Mutating a nanobody against a bacterial DUF4825 domain-containing protein

The target is a DUF4825 domain-containing protein from Bacteria, possibly a single domain of it.

Target sequence: MKKSAIAAFLLVMLSGCMSDSQAGTLFEYEGTLIGNNSDVLAIVNGIENGSSVEEIELHTKEKPYGLTIHYADVPDGKVERWTRENAGRLFTLIDNVEDVDMVIASETYAYSRKEMEKELGKSFDEVTTVDQWKEVQEWIN

Starting nanobody, numbered sequentially along the chain: QVQLQESGGGLVQAGGSLRLSCAASGSFFYAEWKGWYRQAPGKQREFVAISFGNITIQAGSVKGRFTISRDNAKNTVYLQMNSLEPEDTAVYYCNVKIRGRDYWGQGTQVTVSA

Modelled complex:
Amino acid sequence: MKKSAIAAFLLVMLSGCMSDSQAGTLFEYEGTLIGNNSDVLAIVNGIENGSSVEEIELHTKEKPYGLTIHYADVPDGKVERWTRENAGRLFTLIDNVEDVDMVIASETYAYSRKEMEKELGKSFDEVTTVDQWKEVQEWIN
Amino acid sequence: QVQLQESGGGLVQAGGSLRLSCAASGSFFYAEWKGWYRQAPGKQREFVAISFGNITIQAGSVKGRFTISRDNAKNTVYLQMNSLEPEDTAVYYCNVKIRGRDYWGQGTQVTVSA
């Protein structure tokens, strides 16, 4: 076991935080289409605060397609940060979703694929490796 | 071995309500998914709502009008349909997924008149 960083990393992995194997498992869903309900559900459950999800809405009658996720009992603090990171993950794994709304209590955190890509100067379609996938939250930073 | 029996369809005026039921048979029934799809004449079958654990997934077009629920003791899934409109007219199919396999009911007709 290594000292500060490695020991902390191993403790985090033992406490159920995302690991290399969990990261690789979620990336198996890269290329998902929003009409694939079971894959969308697996993705939503696997990203941050997925255990707090109560309801998912799929808005697929007309383009642009949208995904709305309703959360309950999420931890206080940094909500804007983790919802933005989750939006980036959703846009990376789900090819044809344009809009993601995350609803926490009475607040909606809304994200547009086109706007985020414009801000980043990158397309989420450029993520082709597990290493790039693990770095998505740093891209959004 | 798994059989699905839908009930509760019928003719209703716009603004009305219906409750669909889908009972599953089989002593080893463990569904990962229980849900509803519908198919209007001349259209492809479309997703309506799914129950999975404590999570529901629903089409945005039925949000606030339709509610999926279940009674695990009776192996039954329900679709409460409120504020029905003529565009909801379709055959509604029960779907369950057990160990990766999909099972479908025969369908129940819902007709919403103006």

Every structure and outcome here comes from computation, with nothing measured at the bench.

The first variant is I55T. In the starting design, which serves as the running best, Ile55 of the binder's CDR2 rests against target Leu41, Val53 and Ile56. The predicted consequence of I55T is that binding worsens, and the mutation is dropped. The variant cannot be placed reliably on the target, so its contacts are unknown. Threonine is smaller and more polar than isoleucine and may cover this hydrophobic patch less well.

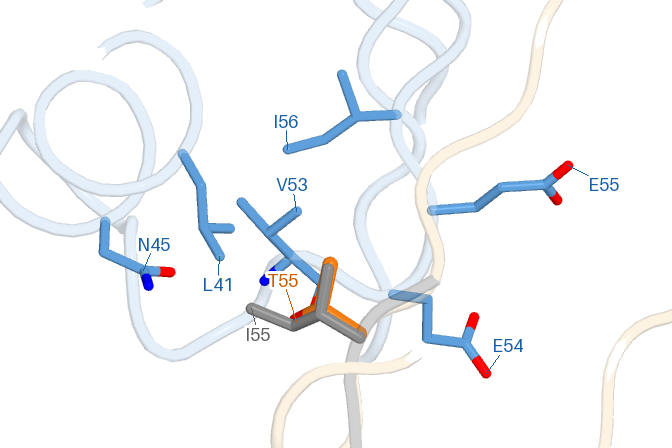
I55T, with the variant laid onto the earlier design's pose, showing the old side chain in gray, the new one in orange and target residues including Leu41, Val53 and Ile56 in blue. In every panel, a dashed line is a polar contact in that particular model; some don't hold up in repeat predictions, and the text doesn't count them.

Next is T56N+I57L. Binder Thr56 makes backbone hydrogen bonds with Glu54 and Ile56 on a target strand, and binder Ile57 lies against target Leu41, Ile56 and Leu58. Predicted affinity is reduced, and neither mutation is kept. Again the placement is too uncertain to read. Both mutations remove a beta-branched residue, a type that favors an extended backbone, which could loosen the pairing with the strand. Their effects cannot be separated.

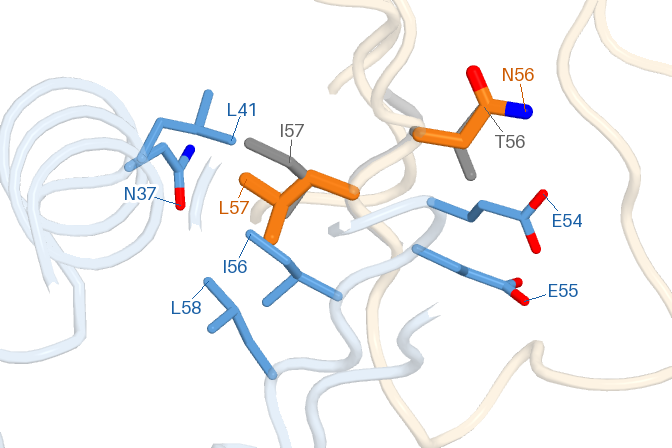
T56N+I57L, with target Asn37, Leu41, Glu54, Ile56 and Leu58.

I55L+T56R changes binder Ile55, on the patch formed by target Leu41, Val53 and Ile56, and binder Thr56, whose backbone pairs with the strand. According to the prediction, the pair makes the binder worse at holding the target, so it is set aside. Arginine might seem suited to the nearby target Glu54 and Glu55, but no dependable pose emerges, and there are no contacts to explain the loss.

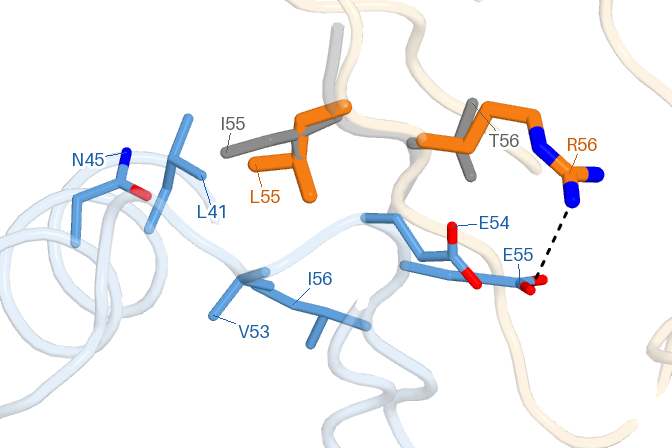
I55L+T56R, with target Leu41, Val53, Glu54, Glu55 and Ile56.

I57M replaces the binder isoleucine that touches Leu41 on the target's helix and Ile56 and Leu58 on its strand. The binder bearing I57M is predicted to engage the target more tightly, and it becomes the running best. Met57 keeps those contacts and also reaches Asn37 and Val40 on the helix. Its longer, flexible side chain probably fills the space between helix and strand more completely.

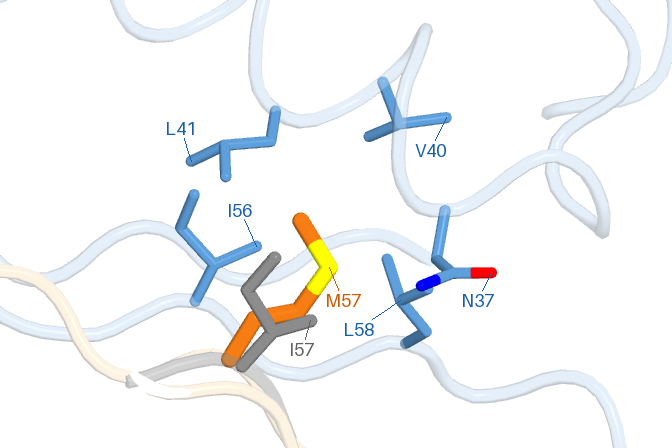
I57M, with target Asn37, Val40, Leu41, Ile56 and Leu58.

In F52L+I55T, both original binder residues touch target Leu41, and Ile55 also meets target Val53 and Ile56. If tested, this variant is expected to come out behind the running best, and it is not carried forward. Leu52 still touches Leu41. Thr55 keeps the isoleucine's partners and adds hydrogen bonds to target Asn45 and the backbone of target Val53. The new bonds evidently do not compensate, perhaps because both replacements offer less hydrophobic surface.

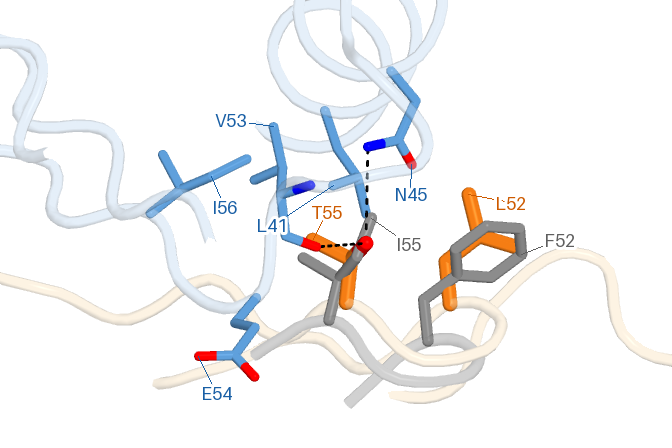
F52L+I55T, with target Leu41, Asn45, Val53 and Ile56.

I55T now comes alone on the Met57 background, where binder Ile55 still contacts target Leu41, Val53 and Ile56. Its affinity is estimated to be close to that of the running best, which stays in place. Thr55 touches Leu41 and Ile56 and trades the nonpolar contact with Val53 for a hydrogen bond to its backbone, apparently an even exchange here. This suggests that F52L, alone or in combination, accounts for the previous variant's loss, and that Leu41 suits a broad aromatic partner.

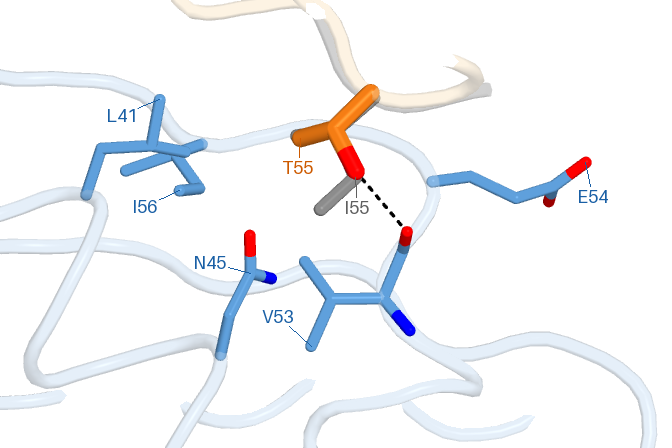
I55T, with target Leu41, Asn45, Val53 and Ile56.

Q58I alters a binder glutamine that hydrogen bonds to target Glu55 and pairs through its backbone with target Ile56 and Leu58. In the model, binding improves greatly, and Q58I joins I57M in the running best. Ile58 retains the backbone bonds and, in place of the side-chain bond, lies against target Glu55 and Glu57. Glutamates have nonpolar stems that a hydrophobic neighbor can cover. Isoleucine also favors strand geometry, so it may steady the pairing, while the lost hydrogen bond may have been worth little in competition with water.

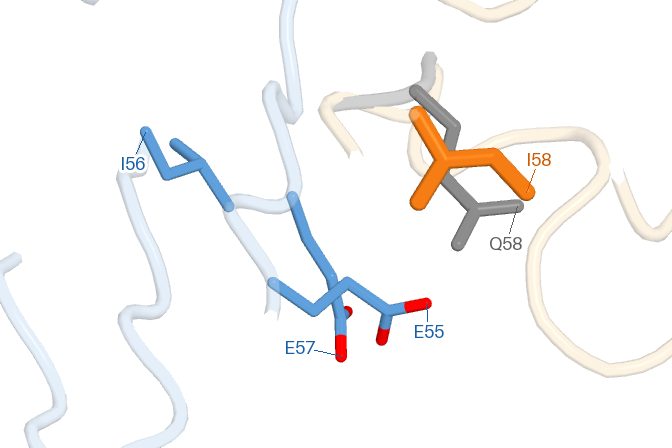
Q58I, with target Glu55, Ile56 and Glu57.

M57S+A59L changes binder Met57, which spans target Asn37, Val40, Leu41, Ile56 and Leu58, and binder Ala59, which only grazes target Leu58. Predicted affinity after these mutations is sharply reduced, and both are discarded. Ser57 hydrogen bonds to Asn37 and, of the hydrophobic partners, retains only Ile56, while Leu59 just brushes target Leu58 and Thr60. Binder Tyr37 loses its hydrogen bond to Asn37. Target Lys61 moves away from binder Arg38 and Glu46 and forms a salt bridge with binder Glu87. Emptying the space that methionine fills is a likely cause, although A59L may contribute.

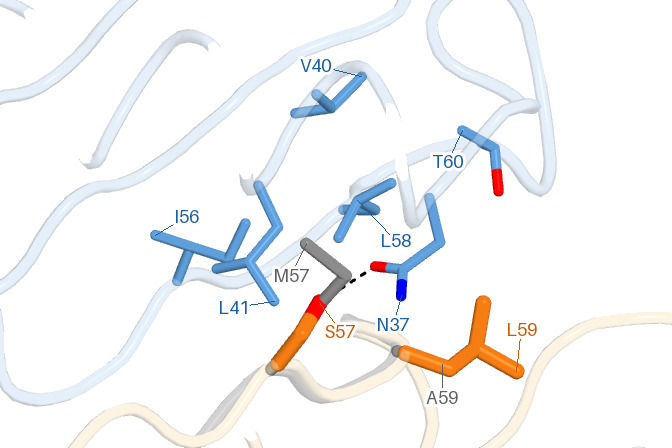
M57S+A59L, with target Asn37, Val40, Leu41, Ile56, Leu58 and Thr60.

I55T+K97S combines a change at binder Ile55, beside target Leu41, Val53 and Ile56, with one at CDR3 Lys97, which is in marginal contact with target Ser38. The prediction has this binder holding the target less well, so the running best stands. Thr55 again touches Leu41 and Ile56 and bonds to the Val53 backbone. Ser97 makes no lasting contact, and Trp33 in the binder's CDR1 loses touch with target Asn37 and Leu41. The lysine may help position that tryptophan, but K97S is not tested alone.

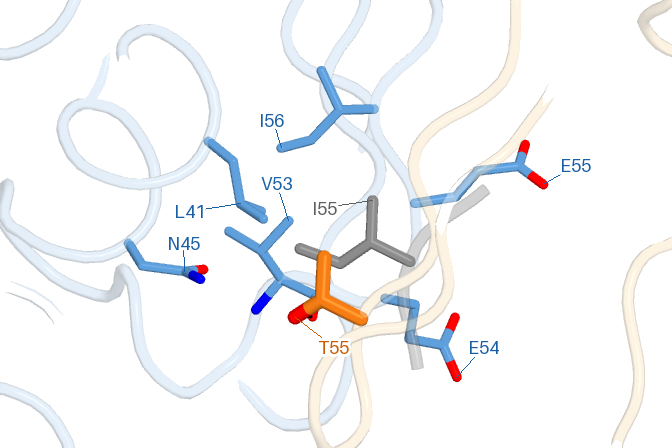
I55T from the I55T+K97S variant, with target Leu41, Asn45, Val53 and Ile56.

T56D replaces binder Thr56, which here leans on target Glu55 as well as making backbone bonds with target Glu54 and Ile56. The binder bearing T56D is modelled as engaging the target less tightly than the running best, and the mutation is left behind. The backbone bonds survive, but Asp56 puts a negative charge close to Glu55. Repulsion is a plausible reason, along with aspartate's poor fit to strand geometry. Binder Glu46 and Arg38 also lose their charge interactions with target Lys61.

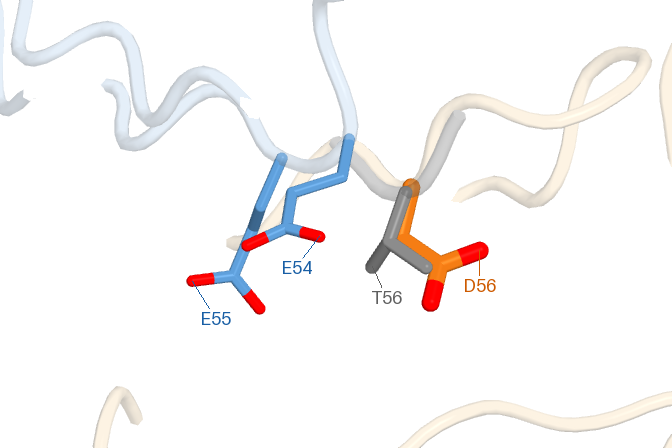
T56D, with target Glu54 and Glu55.

F28S+N54K involves binder Phe28, a CDR1 residue with no consistent target contact, and binder Asn54, which lightly touches target Glu54. This variant is expected to come out ahead of the running best, and both mutations are carried forward. The contacts do not explain the gain. Ser28 stays clear of the target, and Lys54 only skims Glu54. Binder Ile55 loses target Leu41, and binder Glu46 and Arg38 no longer meet target Lys61. A positive charge near the acidic strand could help at a distance, but neither mutation can be credited individually.

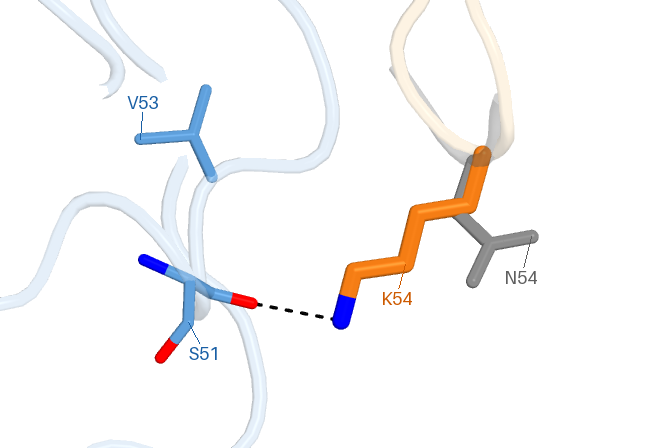
N54K from the F28S+N54K variant, with target Ser51 and Val53.

W33E replaces the binder tryptophan that covers Asn37, Ser38 and Leu41 on the target's helix. Affinity is estimated to be about that of the running best, so Trp33 stays. Glu33 hydrogen bonds to Ser38 and still touches Ser38 and Leu41, while binder Ile55 regains Leu41. These gains may offset the missing ring. The result also makes the lost tryptophan contacts a less convincing explanation for I55T+K97S.

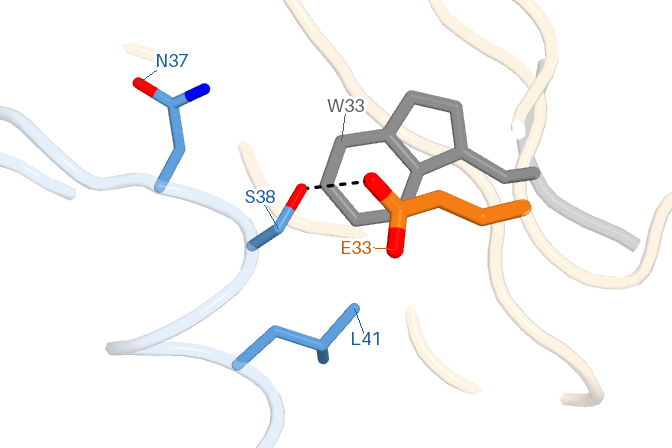
W33E, with target Asn37, Ser38 and Leu41.

I55T is applied to the current running best, in which binder Ile55 touches target Val53 and Ile56. This time the computed result is that binding worsens, and isoleucine is retained. Thr55 bonds to the Val53 backbone and contacts Ile56, but it lacks the Leu41 contact it had when the same mutation made no difference. The hydrogen bond seems to make up for lost hydrophobic surface only in some surroundings.

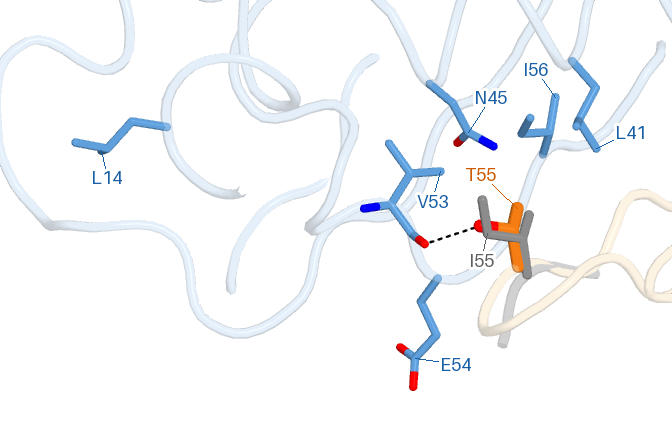
I55T, with target Leu41, Asn45, Val53 and Ile56.

M57V changes binder Met57, now in contact with target Asn37, Leu41, Ile56 and Leu58. Predicted affinity is reduced, and methionine remains. Val57 keeps the hydrophobic partners but does not reach Asn37, and binder Ile55 returning to Leu41 does not make up the difference. Valine's contacts match those of the original isoleucine, which supports the inference that reach matters more than beta-branching at this position.

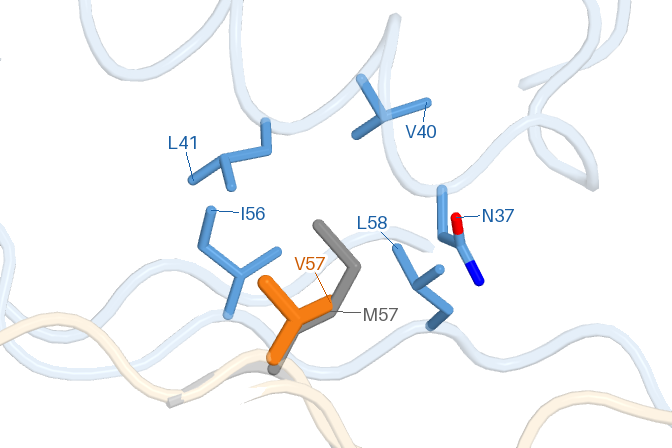
M57V, with target Asn37, Val40, Leu41, Ile56 and Leu58.

I55T+T56D alters binder Ile55, against target Val53 and Ile56, and binder Thr56, paired with the backbone of target Glu54 and Ile56. According to the prediction, the binder becomes worse at holding the target, and the pair is not kept. Thr55 bonds to the Val53 backbone and touches Ile56, while Asp56 preserves the pairing but again sits near the like charge of target Glu55. Binder Ile50 gains a contact with target Asn37. Each mutation has already been unfavorable alone, so both probably contribute.

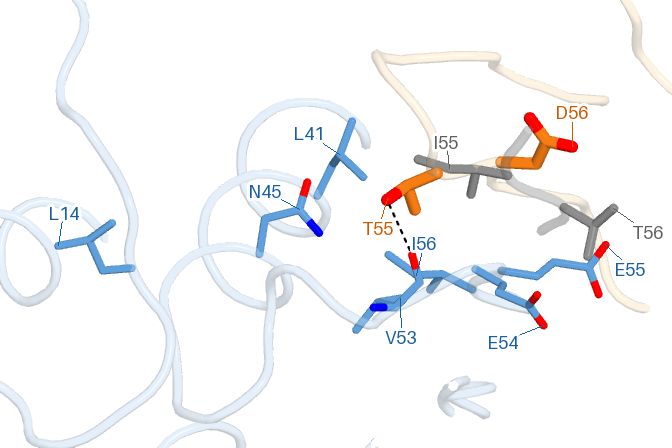
I55T+T56D, with target Val53, Glu54, Glu55 and Ile56.

I55L+K97R changes binder Ile55, which meets target Val53 and Ile56, and binder Lys97, which just reaches target Ser38. The variant is predicted to engage the target less tightly than the running best, and it is dropped. Leu55 keeps its partners and adds target Leu41, and Arg97 hydrogen bonds to Ser38, so the contacts give no reason for the loss. Both variants containing Leu55 fall behind, hinting that isoleucine's shape matters, but each carries another mutation.

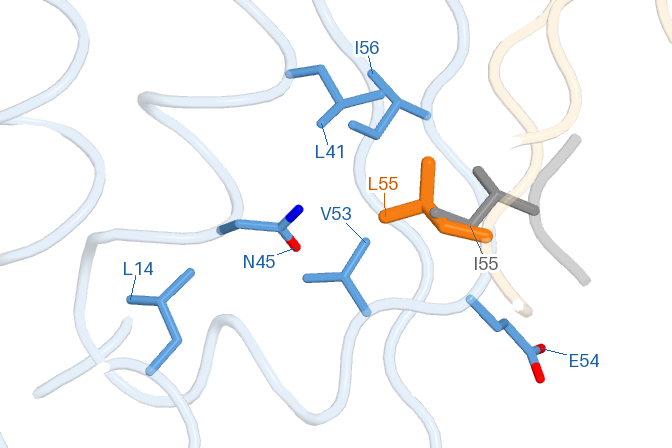
I55L from the I55L+K97R variant, with target Leu41, Asn45, Val53 and Ile56.

The best design overall carries F28S+N54K+I57M+Q58I. Its interface is modelled with confidence, and its predicted binding is far better than that of the starting design.

Final sequence: QVQLQESGGGLVQAGGSLRLSCAASGSSFYAEWKGWYRQAPGKQREFVAISFGKITMIAGSVKGRFTISRDNAKNTVYLQMNSLEPEDTAVYYCNVKIRGRDYWGQGTQVTVSA

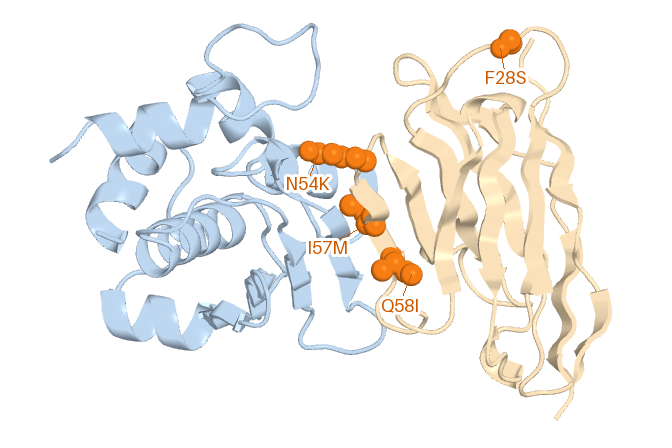
The whole final complex, with the target in pale blue, the binder in pale orange and the side chains that differ from the start as orange spheres.

The predictions favor a binder that pairs its backbone with the target's strand, at Glu54, Ile56 and Leu58, through binder positions 56, 58 and 60. Position 57 does best with a long hydrophobic side chain such as methionine, which bridges that strand and helix residues Asn37 and Leu41. Position 58 favors isoleucine over glutamine against target Glu55 and Glu57, the largest single-step gain seen. Isoleucine at 55, threonine at 56 and phenylalanine at 52 are not bettered by anything tried.

Around this core, binder Tyr37 and Phe47 meet target Asn37, binder Lys63 forms salt bridges with target Glu55 and Glu57, and binder Glu87 pairs with target Lys61, though these binder positions are untested. Position 33 tolerates tryptophan or glutamate, and Ser28 and Lys54 are favored as a pair. The predictions argue against a short side chain at 57, a negative charge at 56, and giving up hydrophobic contact at 55 for a hydrogen bond, a trade that at best breaks even.